Case study: a nanobody against a fungal-type protein kinase domain protein

The target was a fungal-type protein kinase domain-containing protein from Hypocreomycetidae; the sequence used may be one domain of a longer chain. The binder was a nanobody of 119 residues. Both chains are numbered sequentially from their first residue.

Target sequence: MHSLASTRPHIISVVTTTLLQKLYRDAAQDIEYQSSTFWQVWLQRAFHEDEYMVSCESSPDDSRRRVDAVVKRYDEPNDILSAMLWIEFKHPTGNVKQVEAQALDVAGRYIRTNSLQFVYVMTTVGVSFRVWTVRAFDQLSDQLSDQLSLIPFNGGPADAARSQYIDANSPGAEALTRFVGTVKNFPPLRITPVIPSQAFP
Starting nanobody sequence: QVQLVESGGGLVQPGGSLRLSCAASGSISKISLVGWYRQAPGEQRESVASMFFDGFTTYADSVKGRFTISRDNAKNTVALQMNSLKPEDTAVYYCHAILYRRGRYTHYWGQGTQVTVSS

The predicted pose of the binder on its target:
Amino acid sequence: MHSLASTRPHIISVVTTTLLQKLYRDAAQDIEYQSSTFWQVWLQRAFHEDEYMVSCESSPDDSRRRVDAVVKRYDEPNDILSAMLWIEFKHPTGNVKQVEAQALDVAGRYIRTNSLQFVYVMTTVGVSFRVWTVRAFDQLSDQLSDQLSLIPFNGGPADAARSQYIDANSPGAEALTRFVGTVKNFPPLRITPVIPSQAFP
Amino acid sequence: QVQLVESGGGLVQPGGSLRLSCAASGSISKISLVGWYRQAPGEQRESVASMFFDGFTTYADSVKGRFTISRDNAKNTVALQMNSLKPEDTAVYYCHAILYRRGRYTHYWGQGTQVTVSS
């Protein structure tokens, strides 16, 4: 049996190109905009297929610069864009509890507005990340905050702990590659299953 | 093309147990959601239990604590263990799957299996 295309080893690190290596090094030096730049470039490459759009927004709020990113998928038959993955970035010295709370709030608002079963979430501090899902446990309701939590994608404790964040240039970053594959292969579904109108035979 | 085949239905006394099984055949690449619906005579079809691609489960309130959905990843089967059965559980039970392929969700349904709970 010969298959050359299917035998490549998994990338241990997600810092795979000379450009990404440069951006990673600059972000590791605690330069305010460099970690978000690293992640924005990385996300665009990770979701390069034509049906995906990576949007990055920054708040003009006078308190502190924030850069949010969202990965959307174009559903061509229905001509709609649906958010699949919400990303919150934080400075390397930022509060992991705060970034996780912000991500949960955004995801929860989106789930309620769109009646979804779940969405994907990524949080970063500097060049380190965690990946999550957020789920509705019952029918979507105005009480979702009581039922919503960040669920670690790869298991492990759900508590906010910097030690649980994975550096992008480490062996553990393989988890991010698997997460991206999951996001692409299992888009969020609506809570209410709609029985198709076609009759059973 | 995907086919879903249910088995395990039948007649059982109140308080008894049944185990339904659903085997998926054909080309299966990405099952997003698999589960069970039921329809009693004169009633609307309702969701009973579901399992997502990552193992997350949901249950109708009327069956929580009595029914358990499980999956055998090696055989592409999903099962519904039904305990403490009541006459109200009498229905045709349908296996349901949602697959994600080429940017679309496709729904597949089995033909159904009758469950009758009668004294």
């Amino acid at each position: 049996m010969h298959s050359l295309a299917s035998t490549r080893p998994h990338i241990i690190s997600v810092v795979t190109t000379t450009l990404l290596q440069k951006l990673y090094r600059d972000a590791a030096q605690d330069i305010e905009y460099q970690s978000s730049t690293f992640w924005q470039v990385w996300l665009q490459r990770a979701f390069h297929e034509d049906e995906y759009m990576v949007s990055c927004e920054s708040s003009p709020d006078d308190s502190r610069r924030r850069v949010d990113a969202v990965v959307k998928r174009y559903d061509e038959p229905n001509d709609i864009l649906s958010a699949m993955l919400w990303i919150e970035f934080k400075h390397p010295t930022g509060n992991v509890k705060q970034v996780e709370a912000q991500a949960l709030d955004v995801a929860g608002r989106y789930i309620r507005t769109n009646s979804l079963q779940f969405v994907y979430v990524m949080t970063t501090v500097g060049v380190s990340f965690r990946v999550w899902t957020v789920r509705a446990f019952d029918q979507l309701s105005d009480q979702l905050s009581d039922q919503l939590s960040l669920i670690p994608f790869n298991g492990g404790p759900a508590d906010a702990a910097r030690s649980q964040y994975i550096d992008a240039n480490s062996p553990g970053a393989e988890a991010l590659t698997r997460f991206v594959g999951t996001v692409k292969n299992f888009p969020p579904l609506r809570i209410t299953p709609v029985i198709p109108s076609q009759a059973f035979p | 093309q995907v086919q879903l085949v249910e088995s395990g239905g039948g007649l059982v006394q109140p308080g008894g147990s049944l185990r339904l099984s659903c085997a998926a055949s054909g080309s299966i690449s990405k099952i997003s959601l698999v589960g069970w619906y039921r329809q009693a005579p004169g009633e609307q079809r309702e969701s009973v239990a579901s399992m997502f691609f990552d193992g997350f489960t949901t249950y109708a309130d009327s069956v929580k604590g009595r029914f358990t959905i499980s999956r055998d990843n090696a055989k592409n089967t999903v099962a519904l263990q039904m305990n403490s059965l009541k006459p109200e559980d009498t229905a045709v039970y349908y296996c349901h799957a949602i697959l994600y392929r080429r940017g679309r969700y496709t729904h597949y349904w089995g033909q159904g299996t009758q469950v009758t709970v009668s004294s």

The site on the target is chemically mixed. Acidic residues (D50, E51, D75, E76) lie near the basic R73. Beside them runs a greasy stretch, F186, P187, P188 and L189, with F118 and Y120 on neighboring strands. R135 stands near a polar loop containing D138, Q139, S141 and D142. A further nonpolar patch is formed by P193, V194, I195, P196, A199 and F200. The nanobody faces this surface mainly with CDR2 and CDR3.

Every structure and every verdict below was computed, and none was measured in a laboratory. Whether any of these nanobodies really binds is unknown. The modelling could not place the starting nanobody on the target with confidence. Mutations were tried in turn, each on the working design, meaning the best one so far.

The first mutant carried G103→K, in CDR3. The mutation was predicted to be helpful, by a plain margin, and became the working design. Glycine has no side chain to offer, and its surroundings in the starting model were uncertain. K103 was modelled against the target's E51, forming a salt bridge with it. Opposite charges probably account for at least part of the gain.

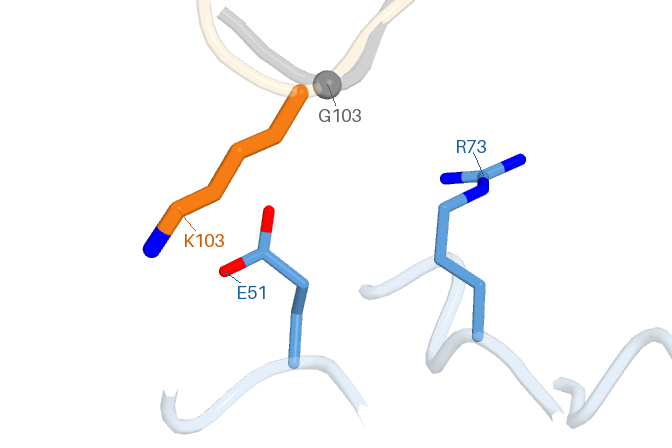
G103→K, with the old side chain gray, the new one orange and the target's E51 and R73 blue. These views use one predicted model apiece and draw its polar contacts as dashes; the description keeps to bonds found in a majority of the models.

The next mutant changed F56→G, in CDR2. This was predicted to be harmful, and the working design stayed as it was. F56 had lain against the target's R135, F137 and D138. With glycine there, the model no longer settled on a trustworthy placement. The likely reason is the loss of a large side chain from that contact.

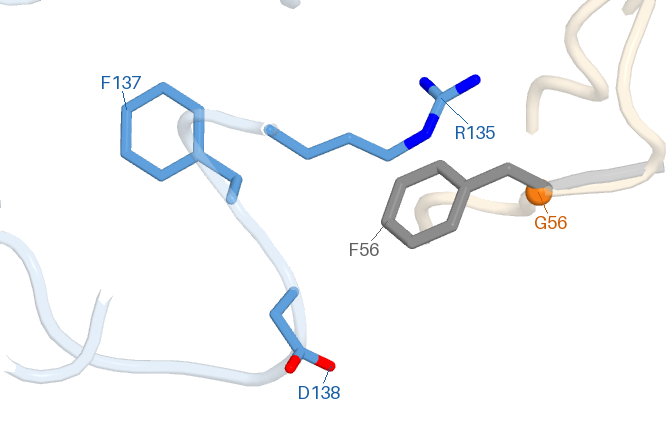
F56→G laid onto the earlier design's pose, with the target's R135, F137 and D138.

Two positions earlier in CDR2, the following mutant had D54→G. The prediction was strongly damaging, and the mutation was not kept. D54 had formed a salt bridge with the target's R135. Glycine carries no charge with which to replace it, and confidence in the modelled complex was lost. Removing the partner of a buried or exposed arginine can plausibly be this costly.

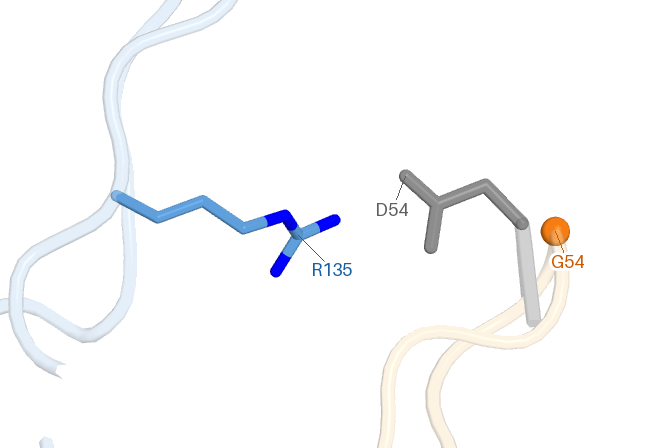
D54→G laid onto the earlier design's pose, with the target's R135.

In CDR3, a further mutant replaced Y105→F. It was predicted to be highly advantageous, and F105 was carried forward. Y105 had hydrogen-bonded to the backbone of the target's P187 and P188 while resting on L189. F105 gave up those hydrogen bonds and lay against P187 and L189. Elsewhere, the binder's Y100 lost a hydrogen bond to the target's R73. The gain therefore came despite fewer polar contacts, perhaps because a purely nonpolar ring is better suited to proline and leucine.

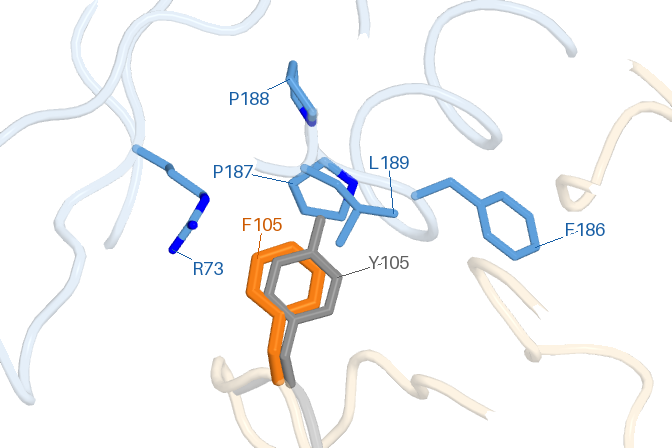
Y105→F, with the target's R73, F186, P187, P188 and L189.

Y100→H, also in CDR3, came next. It was predicted to be severely harmful, so Y100 remained. The tyrosine had contacted the target's R73 and P187; the histidine kept P187 but lost R73. Framework residue R45 gained a contact with the target's I195, without rescuing the prediction. Histidine's smaller, more polar ring may simply be a poorer partner here.

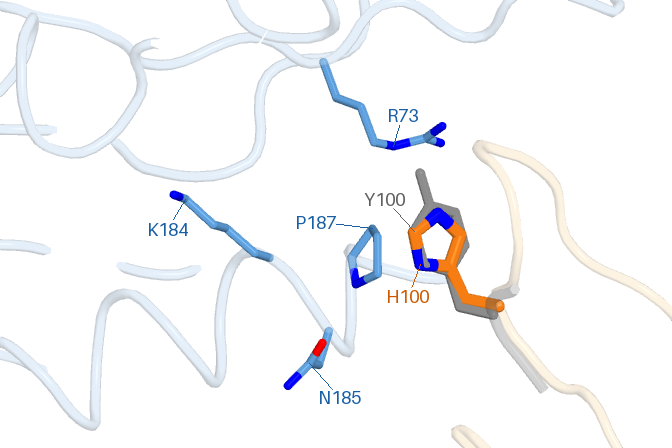
Y100→H, with the target's R73, K184, N185 and P187.

At the end of CDR2, a mutant exchanged Y59→W. The change was predicted to be harmless, with no real difference in either direction, and it was not adopted. The backbone of Y59 had hydrogen-bonded to the target's D142. That bond was absent from the new model, where W59 made only a marginal approach to L140. The contacts do not explain why its loss cost so little.

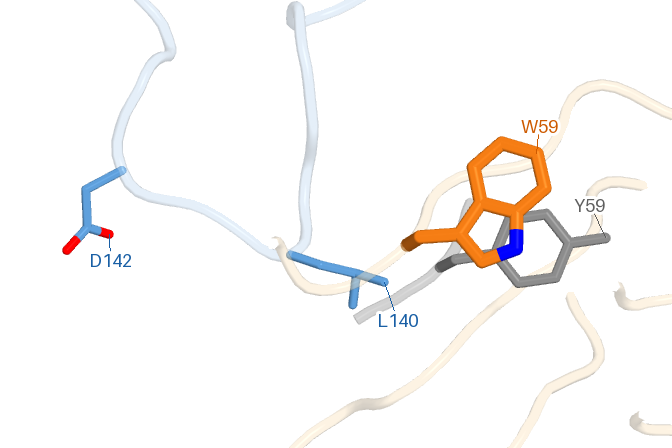
Y59→W, with the target's L140 and D142.

Position 105 was then revisited with F105→W. The mutation was predicted to be damaging, and F105 was retained. Both side chains touched the same target residues, P187 and L189, and the binder's Y100 even regained its hydrogen bond to R73. The list of contacts thus fails to account for the decline. Tryptophan's greater size is one possible cause.

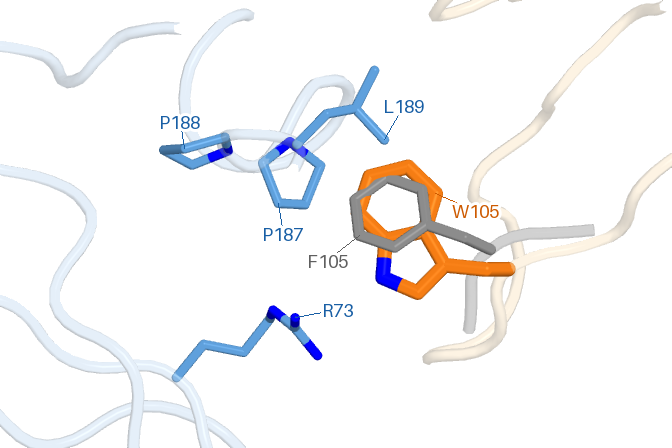
F105→W, with the target's R73, P187, P188 and L189.

Another mutant tested Y100→K in CDR3. It was predicted to be severely damaging and was set aside. The tyrosine's contacts with the target's R73 and P187 disappeared along with any confident placement of the complex. Lysine lacks an aromatic ring and brings a positive charge toward an arginine, a combination that probably disfavors it.

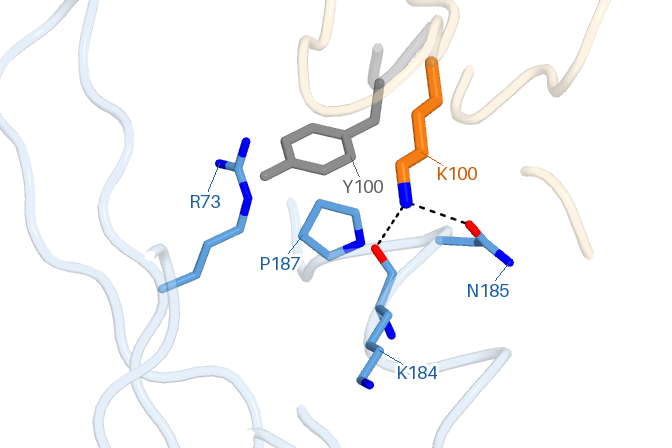
Y100→K, with the target's R73, K184, N185 and P187.

Attention returned to CDR2 with F56→M. This mutation was predicted to be tolerated, at about the level of the working design, which did not change. In the current model F56 lay against the target's R135 and Q139; M56 kept the contact with R135 alone. Methionine is still a sizeable nonpolar side chain, which may be enough at this spot.

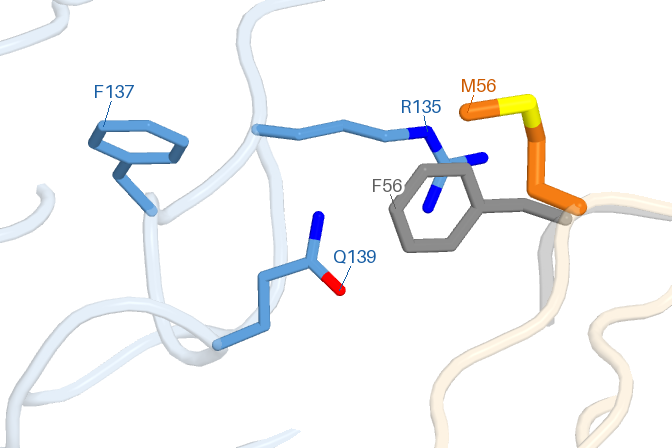
F56→M, with the target's R135, F137 and Q139.

The neighboring mutant had F53→G, again in CDR2. The prediction was heavily harmful, and F53 stayed. Its ring had been in contact with four target residues, F118, Y120, T182 and F186. Glycine could supply none of that surface, and the modelled complex lost its confident placement. Losing so much nonpolar contact is the likely explanation.

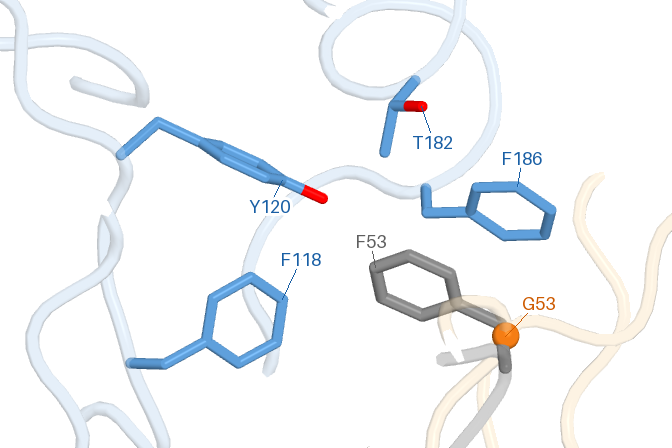
F53→G, with the target's F118, Y120, T182 and F186.

One residue before it, F52→H was tried. The mutation was predicted to be tolerated, leaving the working design in place. F52 had touched the target's Q117, F118 and L189. H52 kept only Q117, but added a hydrogen bond to it. Elsewhere, the binder's T58 came against D142, and K64 hydrogen-bonded to the backbone of S141. These new polar contacts may have offset the lost nonpolar ones.

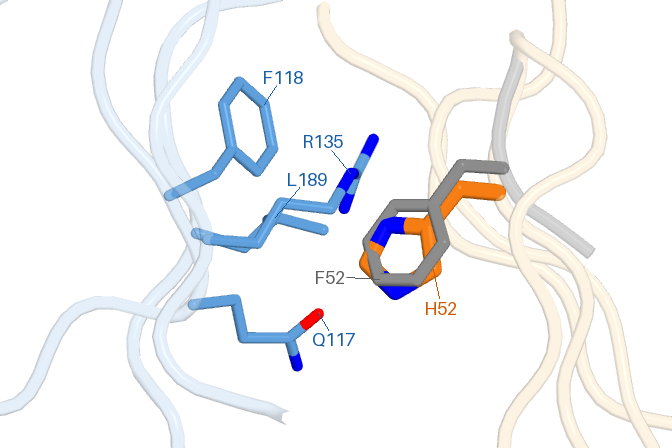
F52→H, with the target's Q117, F118, R135 and L189.

A mutant with F56→Y followed. It too was predicted to be harmless, neither gaining nor losing appreciably, and F56 was kept. The tyrosine held on to the target's R135 but no longer touched Q139. Since the aromatic ring was preserved, the added hydroxyl probably mattered little.

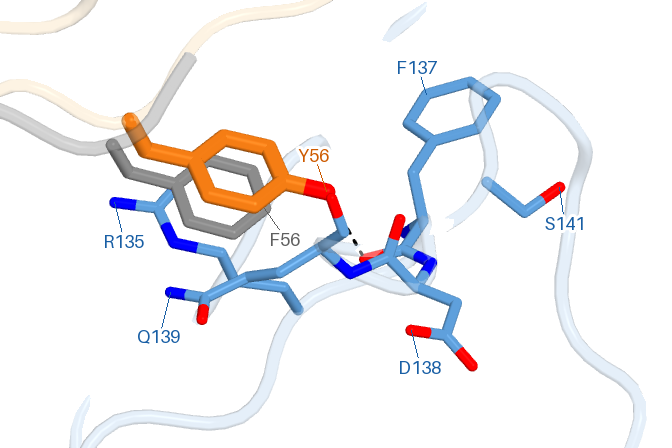
F56→Y, with the target's R135, F137, D138, Q139 and S141.

In CDR1, the mutation was S29→K. It was predicted to be tolerated, and the working design was left unaltered. S29 had been only marginally close to the target's F186, and the lysine found no lasting partner on the target. A residue at the rim of the interface would be expected to have little influence.

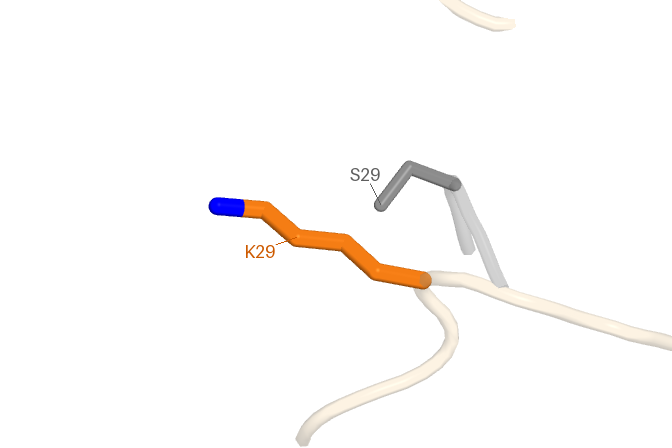
S29→K, where no target residue is close enough to be drawn.

Position 105 was tested once more with F105→P. The prediction was severely harmful, and F105 remained. The proline only grazed the target's L189 and lost P187. The rest of the interface shifted: the binder's I98 and Y100 moved onto L189 and F56 onto I151, while F52 left L189. None of this made up for the change, perhaps because proline is small and has no aromatic ring.

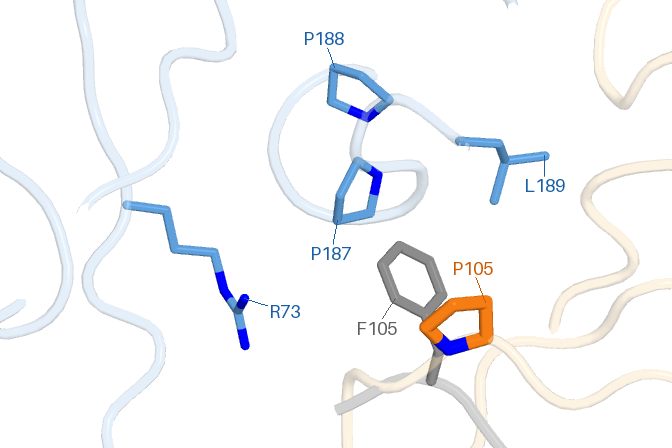
F105→P, with the target's R73, P187, P188 and L189.

The next mutant carried D54→R in CDR2. It was predicted to be severely damaging, so the aspartate stayed. D54 had been paired with the target's R135 in a salt bridge. Arginine reverses the charge, placing like against like, and no confident complex emerged. Repulsion is a reasonable inference.

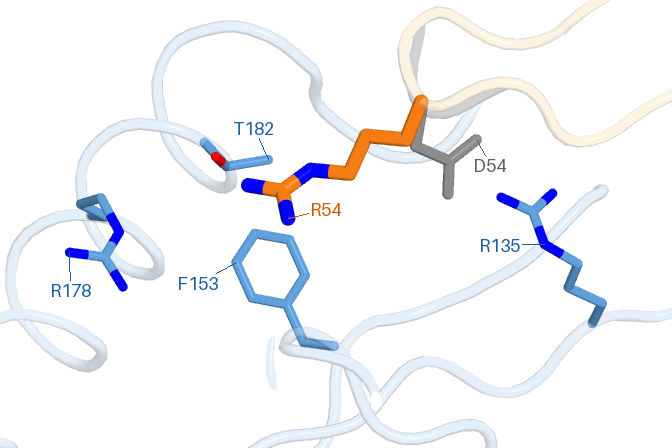
D54→R laid onto the earlier design's pose, with the target's R135, F153, R178 and T182.

A double mutant combined Y100→F with K103→P, both in CDR3. Together they were predicted to be tolerated, and neither was adopted. F100 kept the tyrosine's contacts with the target's R73 and P187. P103 exchanged E51 for P77. Meanwhile the binder's R102 took up E51 through a salt bridge and also hydrogen-bonded to the target's Y52. That replacement charge may have compensated for the missing lysine, though the pair alone cannot show each mutation's share.

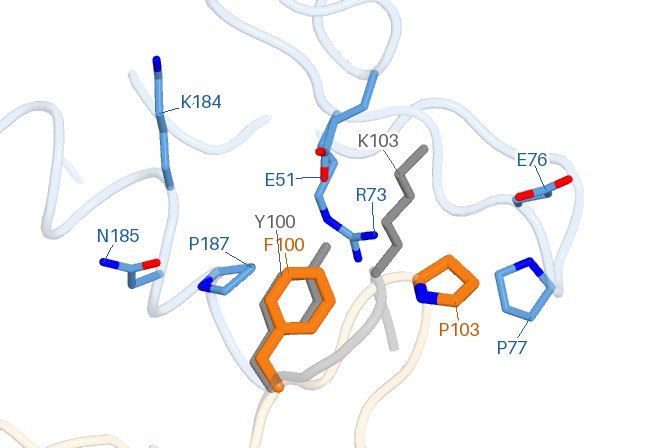
Y100→F with K103→P, with the target's E51, R73, E76, P77, K184, N185 and P187.

Y100→F was then examined by itself. Alone, it was predicted to be harmless, and the working design again stood. The phenylalanine touched the same target residues, R73 and P187, although framework residue R45 lost its contact with F200. The result suggests that the ring at position 100 matters more than its hydroxyl.

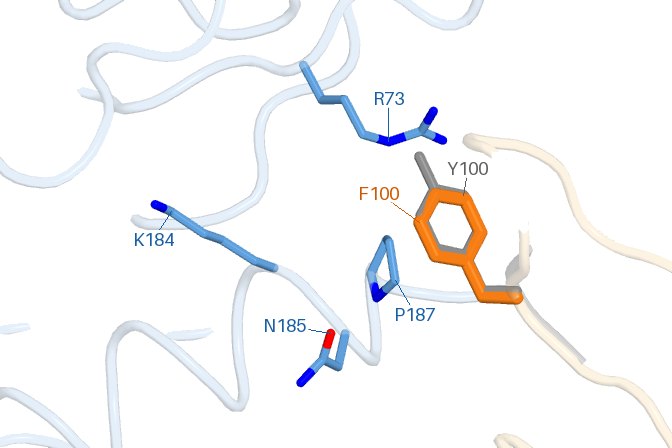
Y100→F, with the target's R73, K184, N185 and P187.

Another double mutant joined F52→L in CDR2 to K103→Y in CDR3. The pair was predicted to be advantageous, by a plain margin, and became the working design. L52 kept the target's F118 but released Q117 and L189. Y103 gained more: a hydrogen bond to D50, contacts with E51, Y74 and E76, and backbone-to-backbone hydrogen bonding with E76. Nearby, the binder's R102 lay against E51, Y100 hydrogen-bonded to E51, and I98 reached P193. The wider contacts at position 103 may have helped, but the two mutations were not tested apart.

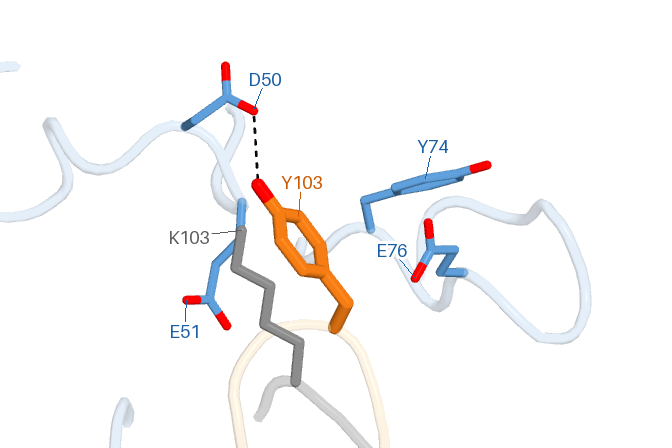
K103→Y, with the target's D50, E51, Y74 and E76.

That mutant was the overall best of the series, predicted to be far better than the starting nanobody, and its modelled placement was confident. It differs from the start at three positions: L52, Y103 and F105.

Final nanobody sequence: QVQLVESGGGLVQPGGSLRLSCAASGSISKISLVGWYRQAPGEQRESVASMLFDGFTTYADSVKGRFTISRDNAKNTVALQMNSLKPEDTAVYYCHAILYRRYRFTHYWGQGTQVTVSS

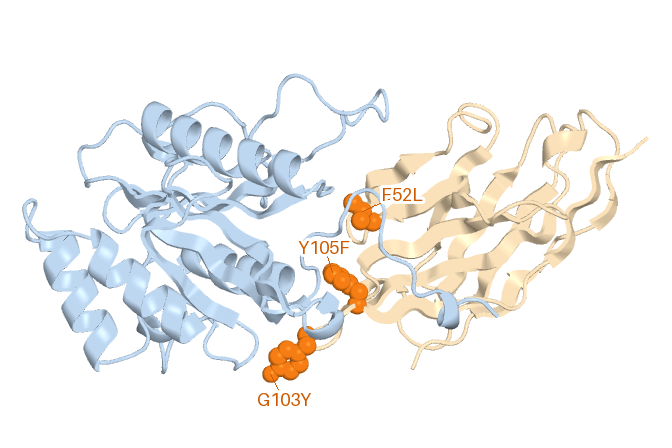
The whole final complex, target pale blue and binder pale orange, with side chains that differ from the start as orange spheres.

What does this target want from a binder? The predictions favor an acid at position 54 to pair with the target's R135; neither an uncharged nor a positively charged replacement was accepted. They favor a large aromatic at 53, against F118, T182 and F186, although only glycine was tried instead. At 56, phenylalanine, tyrosine and methionine appeared interchangeable, whereas glycine did not serve.

In CDR3, position 105 favored phenylalanine against P187 and L189, over tyrosine, tryptophan and proline. Position 100 called for an aromatic ring beside R73 and P187: tyrosine or phenylalanine, but not histidine or lysine. At 103, lysine improved on glycine, and tyrosine was part of a further improvement whose credit is shared with L52. Position 52 itself looked permissive, as did 59 and 29.

Other contacts in the final model, such as the binder's R104 with E76 and W109 with I195, A199 and F200, were never tested by mutation, so their importance remains open. The predictions advise against glycine at 53, 54 or 56, against positive charge at 54 or 100, and against judging a mutation by its number of hydrogen bonds alone.